# Side-chain swaps in a minibinder against a solute-binding protein

The binder covered a largely hydrophobic patch near the C-terminus of its target, a family 3 extracellular solute-binding protein from Hyphomicrobiales. Every structure and outcome described here was computed, and none was measured in an assay.

Target sequence: MATGTGQSARGSAPLRGLWAPLAALAIFAACAAPAGAQTLDRVAGGEAFRIGYRQFAPPYSYAAANGQPSGYIVDLCREVADGVKRTLKLPAIKVDYVKVTAEDRFEAVRDGRIDILCEPSSMTMSRRALVDFSLPTFLDGAGVVTRGAPVKGLEDLKGKKVGVLRGTTTEETLRSTLGQMRIAADIVTVTDHPDGLKQLADGKLDAYFGDRGILNYLIANSPAGNRLSLSDQYFTFETYALALPRGDQAFRLVVDATLADLYRTERIRDIYAKSFGKFPPDQFLNALFVINGVPK

Starting binder, 75 residues: MSFEEALKKNGFGLDGFSKAEIKILALLIKKAKDYRGDKEYRKRIKSFIKKFFSSNFSKFSKKNPDLLKFLLKLI

Backbone model:
Amino acid sequence: MATGTGQSARGSAPLRGLWAPLAALAIFAACAAPAGAQTLDRVAGGEAFRIGYRQFAPPYSYAAANGQPSGYIVDLCREVADGVKRTLKLPAIKVDYVKVTAEDRFEAVRDGRIDILCEPSSMTMSRRALVDFSLPTFLDGAGVVTRGAPVKGLEDLKGKKVGVLRGTTTEETLRSTLGQMRIAADIVTVTDHPDGLKQLADGKLDAYFGDRGILNYLIANSPAGNRLSLSDQYFTFETYALALPRGDQAFRLVVDATLADLYRTERIRDIYAKSFGKFPPDQFLNALFVINGVPK
Amino acid sequence: MSFEEALKKNGFGLDGFSKAEIKILALLIKKAKDYRGDKEYRKRIKSFIKKFFSSNFSKFSKKNPDLLKFLLKLI
């Protein structure tokens, strides 16, 4: 069996005649687990690099009003595409943006519809059965917004009106967490985050519970935001990373080297600021960037 | 020897630090040691630790003035 990346193993005609070294390899490539055309080999062969993104997960991954794929994590994946181009020593590569949903996103990686998933994906052990993950890209979790001083802990919510987005896993998390902690609060559901923040600013709510990334974004971009404080504490923690095919070690190295370079050179700060405004990352996210600025 | 054990052996308490802050400091020291041959990585960690102590000046400077020096020597 040929062990090299020799031309006889790839896409060649059948093993009849003098020009056809590869027919058995094509057949038995179906017998080998398709490790298959690794991402770098496909792109080197002229196929598109395929970036999966979300229709609506701002400020991380979304389609802008003009349909352009946008957000913090999409921008990281543009840097990855440049890293692929540079690694392959190509003047250009084809890049396709593929919309995925929360439901199909990990299968899209596993099944080879996308090469990289560029959205707020929490790393979990169960998901590692389907995909591999890059270095961390973001630290997120639940937070609480108040007028004036931020809460110090969920115990401060006792007896308070606490807003949360209706029909979400965030609502389930709030209810279960307060229940487990035996904190009696008046949970008030809202239909969208801007309405929840308005009710908070107007005094109809005492606190608003949600994902820190979206709340920080909305506070930064809201007229009432300068009167609101996001809790310093994370009430849950989750680490986001880019999902990519299992066993694609050469591609994973390019992804991780690209991210580490952004962190090491501080270029991450401009990328962050583009999506989150001029507010700096908090100390925990800053530590994540420093730690994952892995040396060359 | 663990980070907490090293601090205790050298006479430093951890009062006033959150558990998250202690874990971050311990991880930064570990990473600096893991890559001790890389001056730039260690410089970035030193810079972060200095800024971390400066940003929390009243919290740390009154209780642990020599702790910053000790941590920087570990790096």

The patch comprised the target's helical stretch from Q283 to I291, the loop from G293 to P295, and nearby Y263, R264 and E266. Binder helices 2 and 3 lay against it. Each step made one swap in the parent, the best design up to that point.

## Y to W at position 41

Binder Y41, on helix 3, hydrogen-bonded to the target's I291 backbone and rested against G293 and P295. Tryptophan was predicted to weaken binding greatly. No reliable complex emerged, perhaps because the larger ring could not reproduce tyrosine's fit.

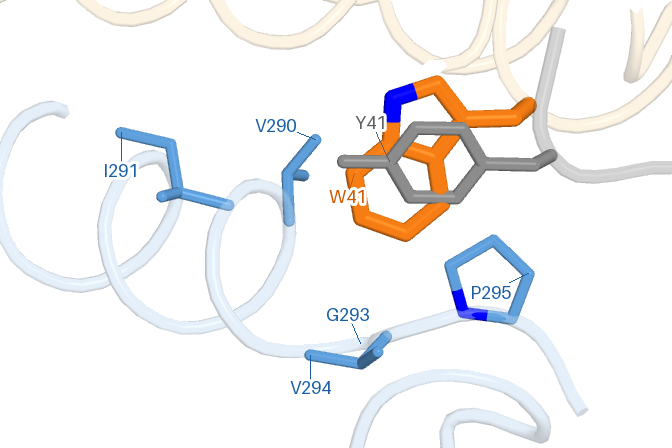
Y to W at position 41 near target V290, I291 and G293 to P295, with the old side chain gray, the new orange and target residues blue. In every panel, a dashed line is a polar contact in that particular model; the discussion ignores those that don't recur across predictions.

## Y to E at position 41

Glutamate next replaced the same tyrosine, giving a far poorer predicted binder with no dependable placement. A carboxylate offers no ring and cannot donate a hydrogen bond to a backbone carbonyl, which may explain the loss.

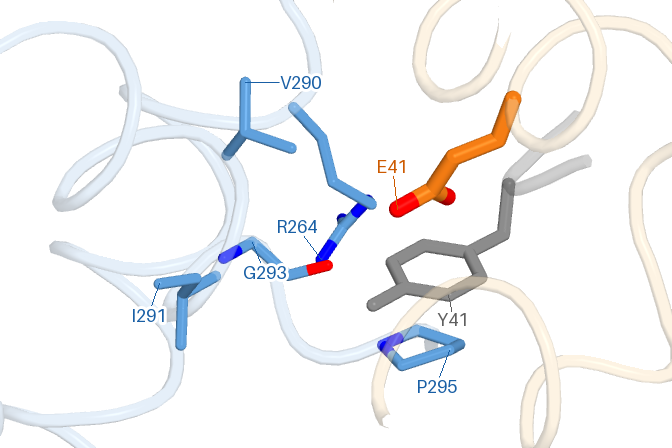
Y to E at position 41, with target R264, V290, I291, G293 and P295.

## E to N at position 21

Binder E21, on helix 2, only grazed target Q283. Asparagine was expected to reduce affinity. It hydrogen-bonded to Q283, but binder I24 lost touch with target A287. The new bond apparently did not make up for what was lost.

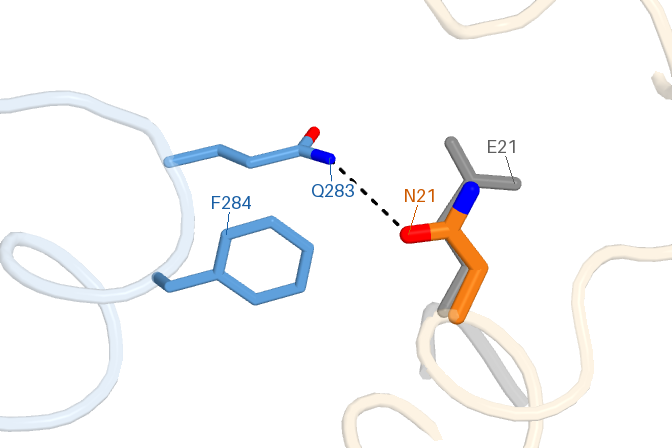
E to N at position 21, beside target Q283 and F284.

## I to S at position 45

Binder I45, on helix 3, just brushed target V290. Serine was predicted to strengthen binding, and this design became the parent. Serine's own contact was equally faint, but binder L28 reached V290 and binder R44 hydrogen-bonded to the F289 backbone, while binder K31 left I291. The smaller side chain may have let its neighbours settle.

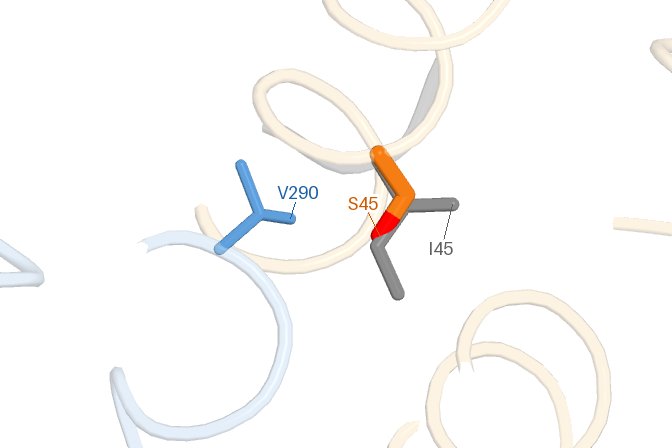
I to S at position 45, beside target V290.

## K to D at position 33

Binder K33, on helix 2, had no lasting contact with the target. Aspartate was predicted to be very harmful. It made no steady contact either, but binder R44 lost its salt bridge to target E266 and its bond to F289. The cause was presumably indirect, perhaps the reversed charge or aspartate's poor fit in helices.

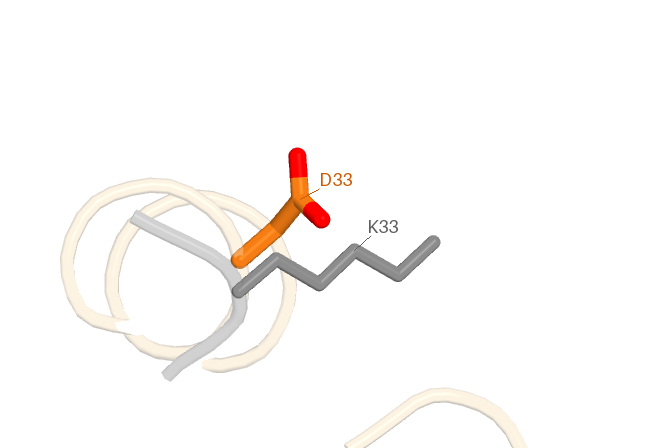
K to D at position 33, with no target residue close enough to draw.

## F to E at position 52

Binder F52, on helix 3, leaned on target Q283. Glutamate was predicted to be harmless but no improvement, so the parent stayed. It kept that contact and hydrogen-bonded to N286, while binder N56 traded its hydrogen bond with Q283 for simple packing. This polar edge seemed not to need a ring.

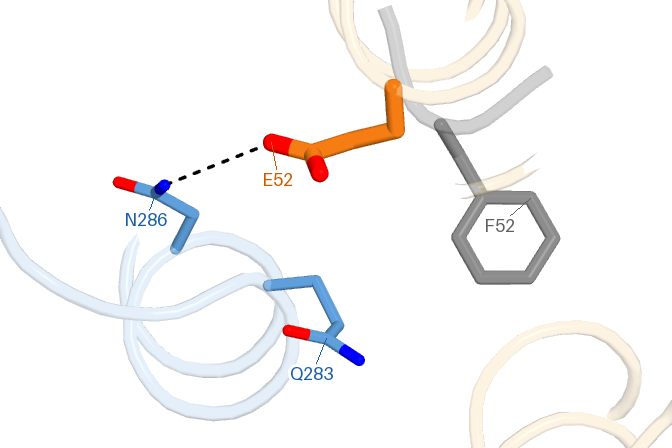
F to E at position 52, with target Q283 and N286.

## Y to M at position 41

In this parent, binder Y41 hydrogen-bonded to the target backbone at V290 and I291 and lay against I291, G293 and P295. Methionine was predicted to weaken binding sharply, and its binding mode was unresolved. Flexible hydrophobic bulk seemed no substitute for a ring bearing a hydroxyl.

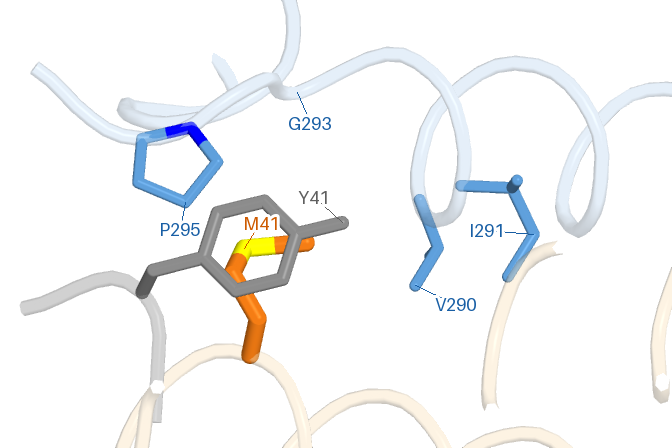
Y to M at position 41, with target V290, I291, G293 and P295.

## Y to F at position 41

Phenylalanine removed only the hydroxyl that linked binder Y41 to the target backbone. The variant was a poorer predicted binder. Its ring touched only I291, where binder K31 gained contact and L28 lost it. The hydroxyl probably held the ring against the target's loop.

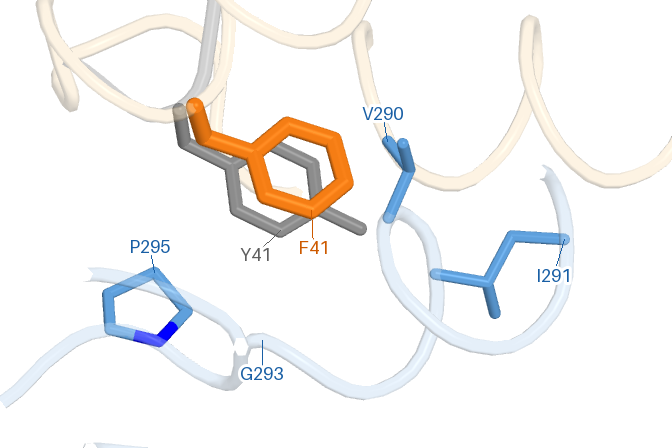
Y to F at position 41, with target V290, I291, G293 and P295.

## F to K at position 48

Binder F48, on helix 3, covered target N286, A287 and V290. Lysine was expected to reduce affinity severely. The model found no convincing arrangement, plausibly because burying a charge against this mostly nonpolar surface is costly.

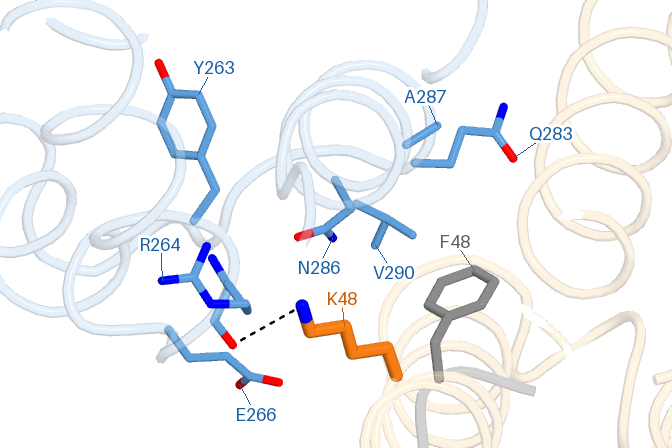
F to K at position 48, with target Y263, R264, E266, Q283, N286, A287 and V290.

## F to I at position 52

Isoleucine replaced the binder ring that rested on target Q283. Predicted binding was essentially unchanged, and the parent was kept. The new residue made no persistent contact, binder I24 left A287, and R44 lost its bond to F289. Position 52 again appeared to contribute little.

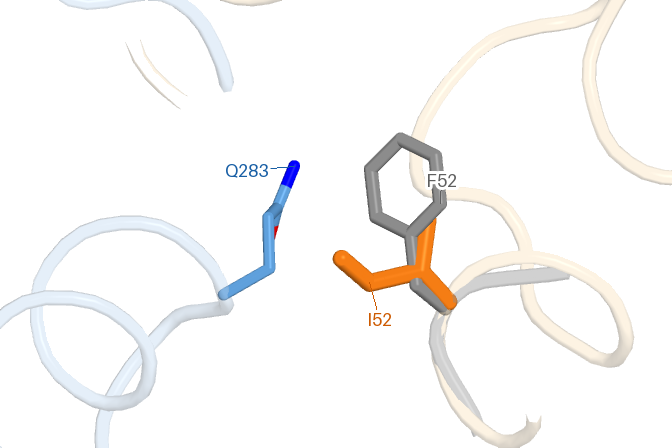
F to I at position 52, beside target Q283.

## Y to N at position 41

Asparagine took the place of binder Y41, with its backbone bonds and loop contacts. The swap was predicted to be very harmful and left the binder's placement uncertain. Asparagine can donate hydrogen bonds, but it was probably too short and lacked the ring's packing surface.

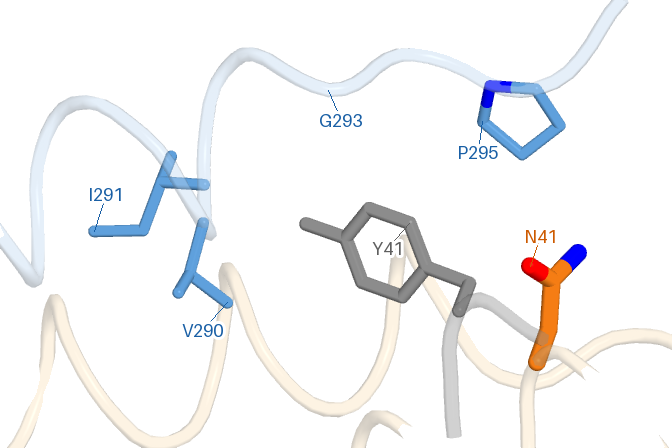
Y to N at position 41, with the variant laid onto the earlier pose near target V290, I291, G293 and P295.

## F to I at position 48

Isoleucine replaced binder F48 over target N286, A287 and V290. The swap was predicted to be neutral and was not kept. All those contacts survived, and binder Y41 and F52 gained packing on V290 and F284, respectively. That may have offset the loss of binder E21's bond to Q283 and R44's links to Y263 and E266.

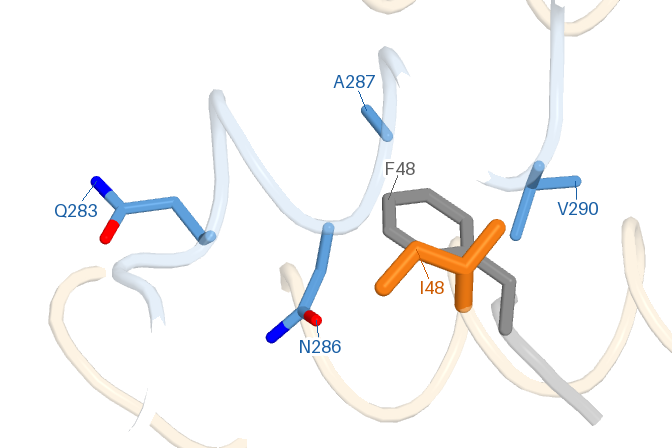
F to I at position 48, with target Q283, N286, A287 and V290.

## I to M at position 24

Binder I24, on helix 2, sat against target F284 and A287. Methionine was expected to enhance affinity, and it joined S45 in the new parent. It touched the same residues, while binder R44 lost its bond to F289. The contacts did not explain the gain, though a flexible chain may have fitted this hydrophobic surface more closely.

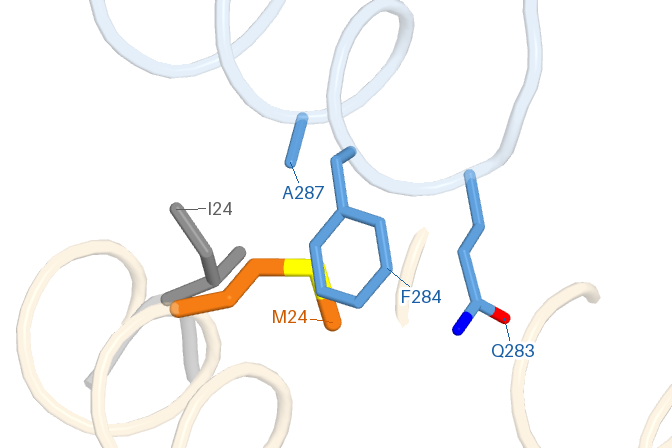
I to M at position 24, with target Q283, F284 and A287.

## E to L at position 21

Binder E21 now hydrogen-bonded to target Q283 and touched F284. Leucine made a much poorer predicted binder. It kept only the F284 contact, and the V290 backbone gained a bond from binder Y41 while losing one from R44. Since asparagine also fell short despite bonding to Q283, glutamate's charge or reach may have mattered.

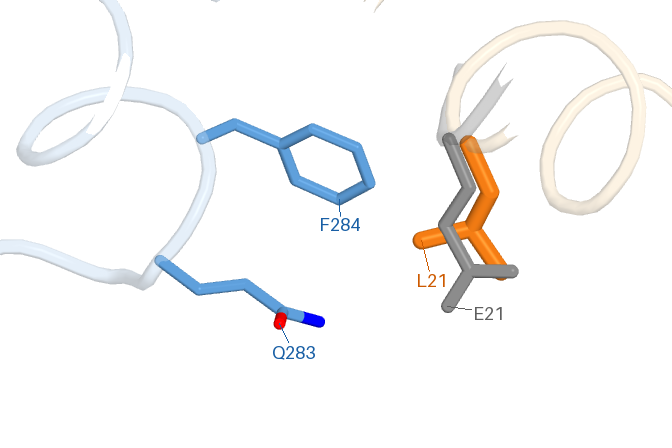
E to L at position 21, with the old binder laid onto the new pose beside target Q283 and F284.

## F to L at position 48

Leucine replaced binder F48, which still covered target N286, A287 and V290. It was predicted to weaken binding greatly. Those contacts remained, and binder M24 and L28 gained packing, but R44 exchanged its polar links to Y263, E266 and V290 for a bond to the G293 backbone. Because isoleucine was tolerated in the previous parent, side-chain shape may have counted as well as hydrophobicity.

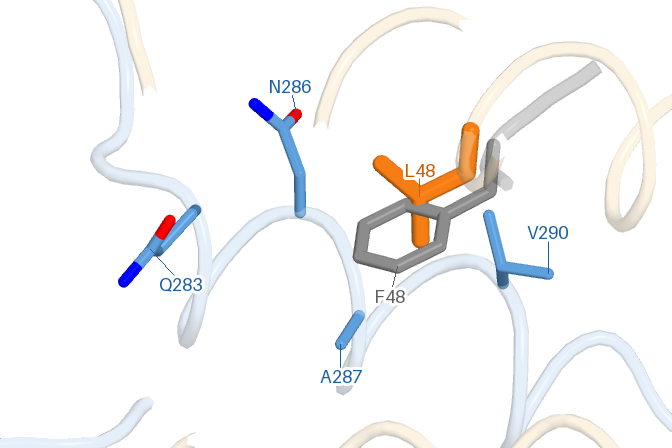
F to L at position 48, with target Q283, N286, A287 and V290.

## R to V at position 44

Binder R44, on helix 3, hydrogen-bonded to the target backbone at Y263 and V290, lay along R264 and V290, and formed a salt bridge with E266. Valine was predicted to be highly harmful, and no trustworthy complex resulted. A short nonpolar side chain presumably could not bridge these separate target segments.

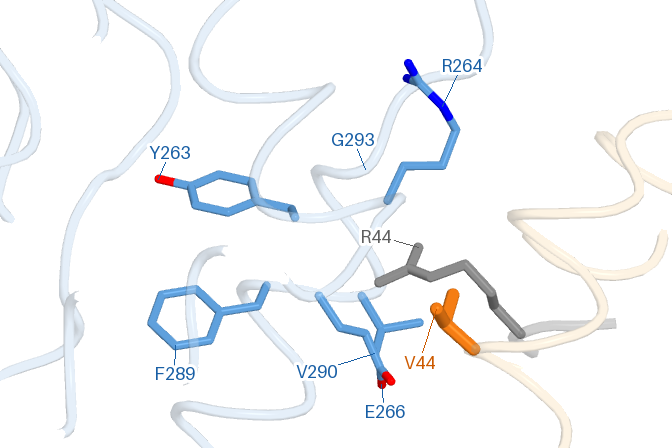
R to V at position 44, with target Y263, R264, E266, F289, V290 and G293.

## A to M at position 20

Binder A20, on helix 2, touched target F284. Methionine left predicted affinity about the same and was not carried forward. It also reached target F237, and binder R44 regained its bond to F289. There seemed to be room here, but little reward for filling it.

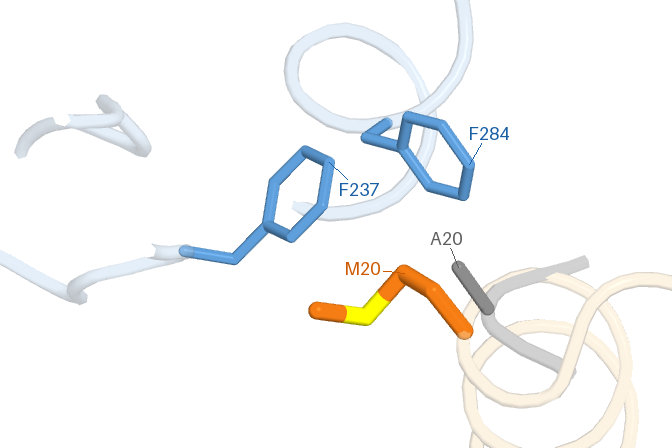
A to M at position 20, with target F237 and F284.

## The final design and the target's preferences

The best design carried I to S at position 45 and I to M at position 24. It was a far better predicted binder than the start, with a confidently modelled interface.

Final binder: MSFEEALKKNGFGLDGFSKAEIKMLALLIKKAKDYRGDKEYRKRSKSFIKKFFSSNFSKFSKKNPDLLKFLLKLI

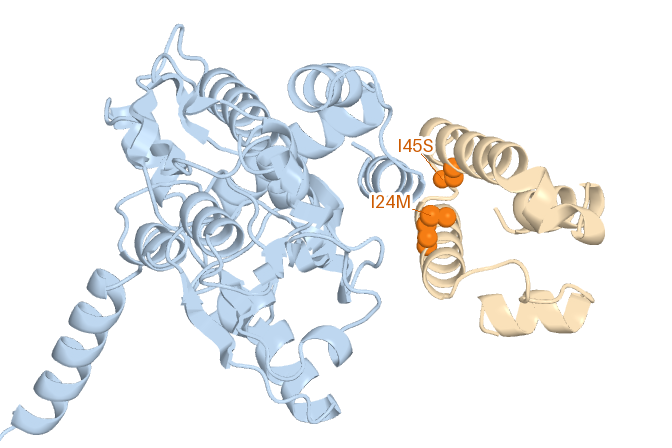
The final complex, with the target pale blue, the binder pale orange and the changed side chains as orange spheres.

The predictions favored two binder anchors: tyrosine at 41, with its ring on the target's loop and its hydroxyl on the backbone, and arginine at 44, reaching the backbone and E266. They also favored phenylalanine or isoleucine at 48 over A287 and V290, methionine at 24 against F284 and A287, glutamate at 21 near Q283, and a small serine at 45. Binder L27 and L28 covered target I291 but were never varied, while positions 20 and 52 tolerated the swaps tried.

The predictions argued against replacing either anchor or E21, against lysine or leucine at 48, and against aspartate at 33, even though that position made no steady contact with the target.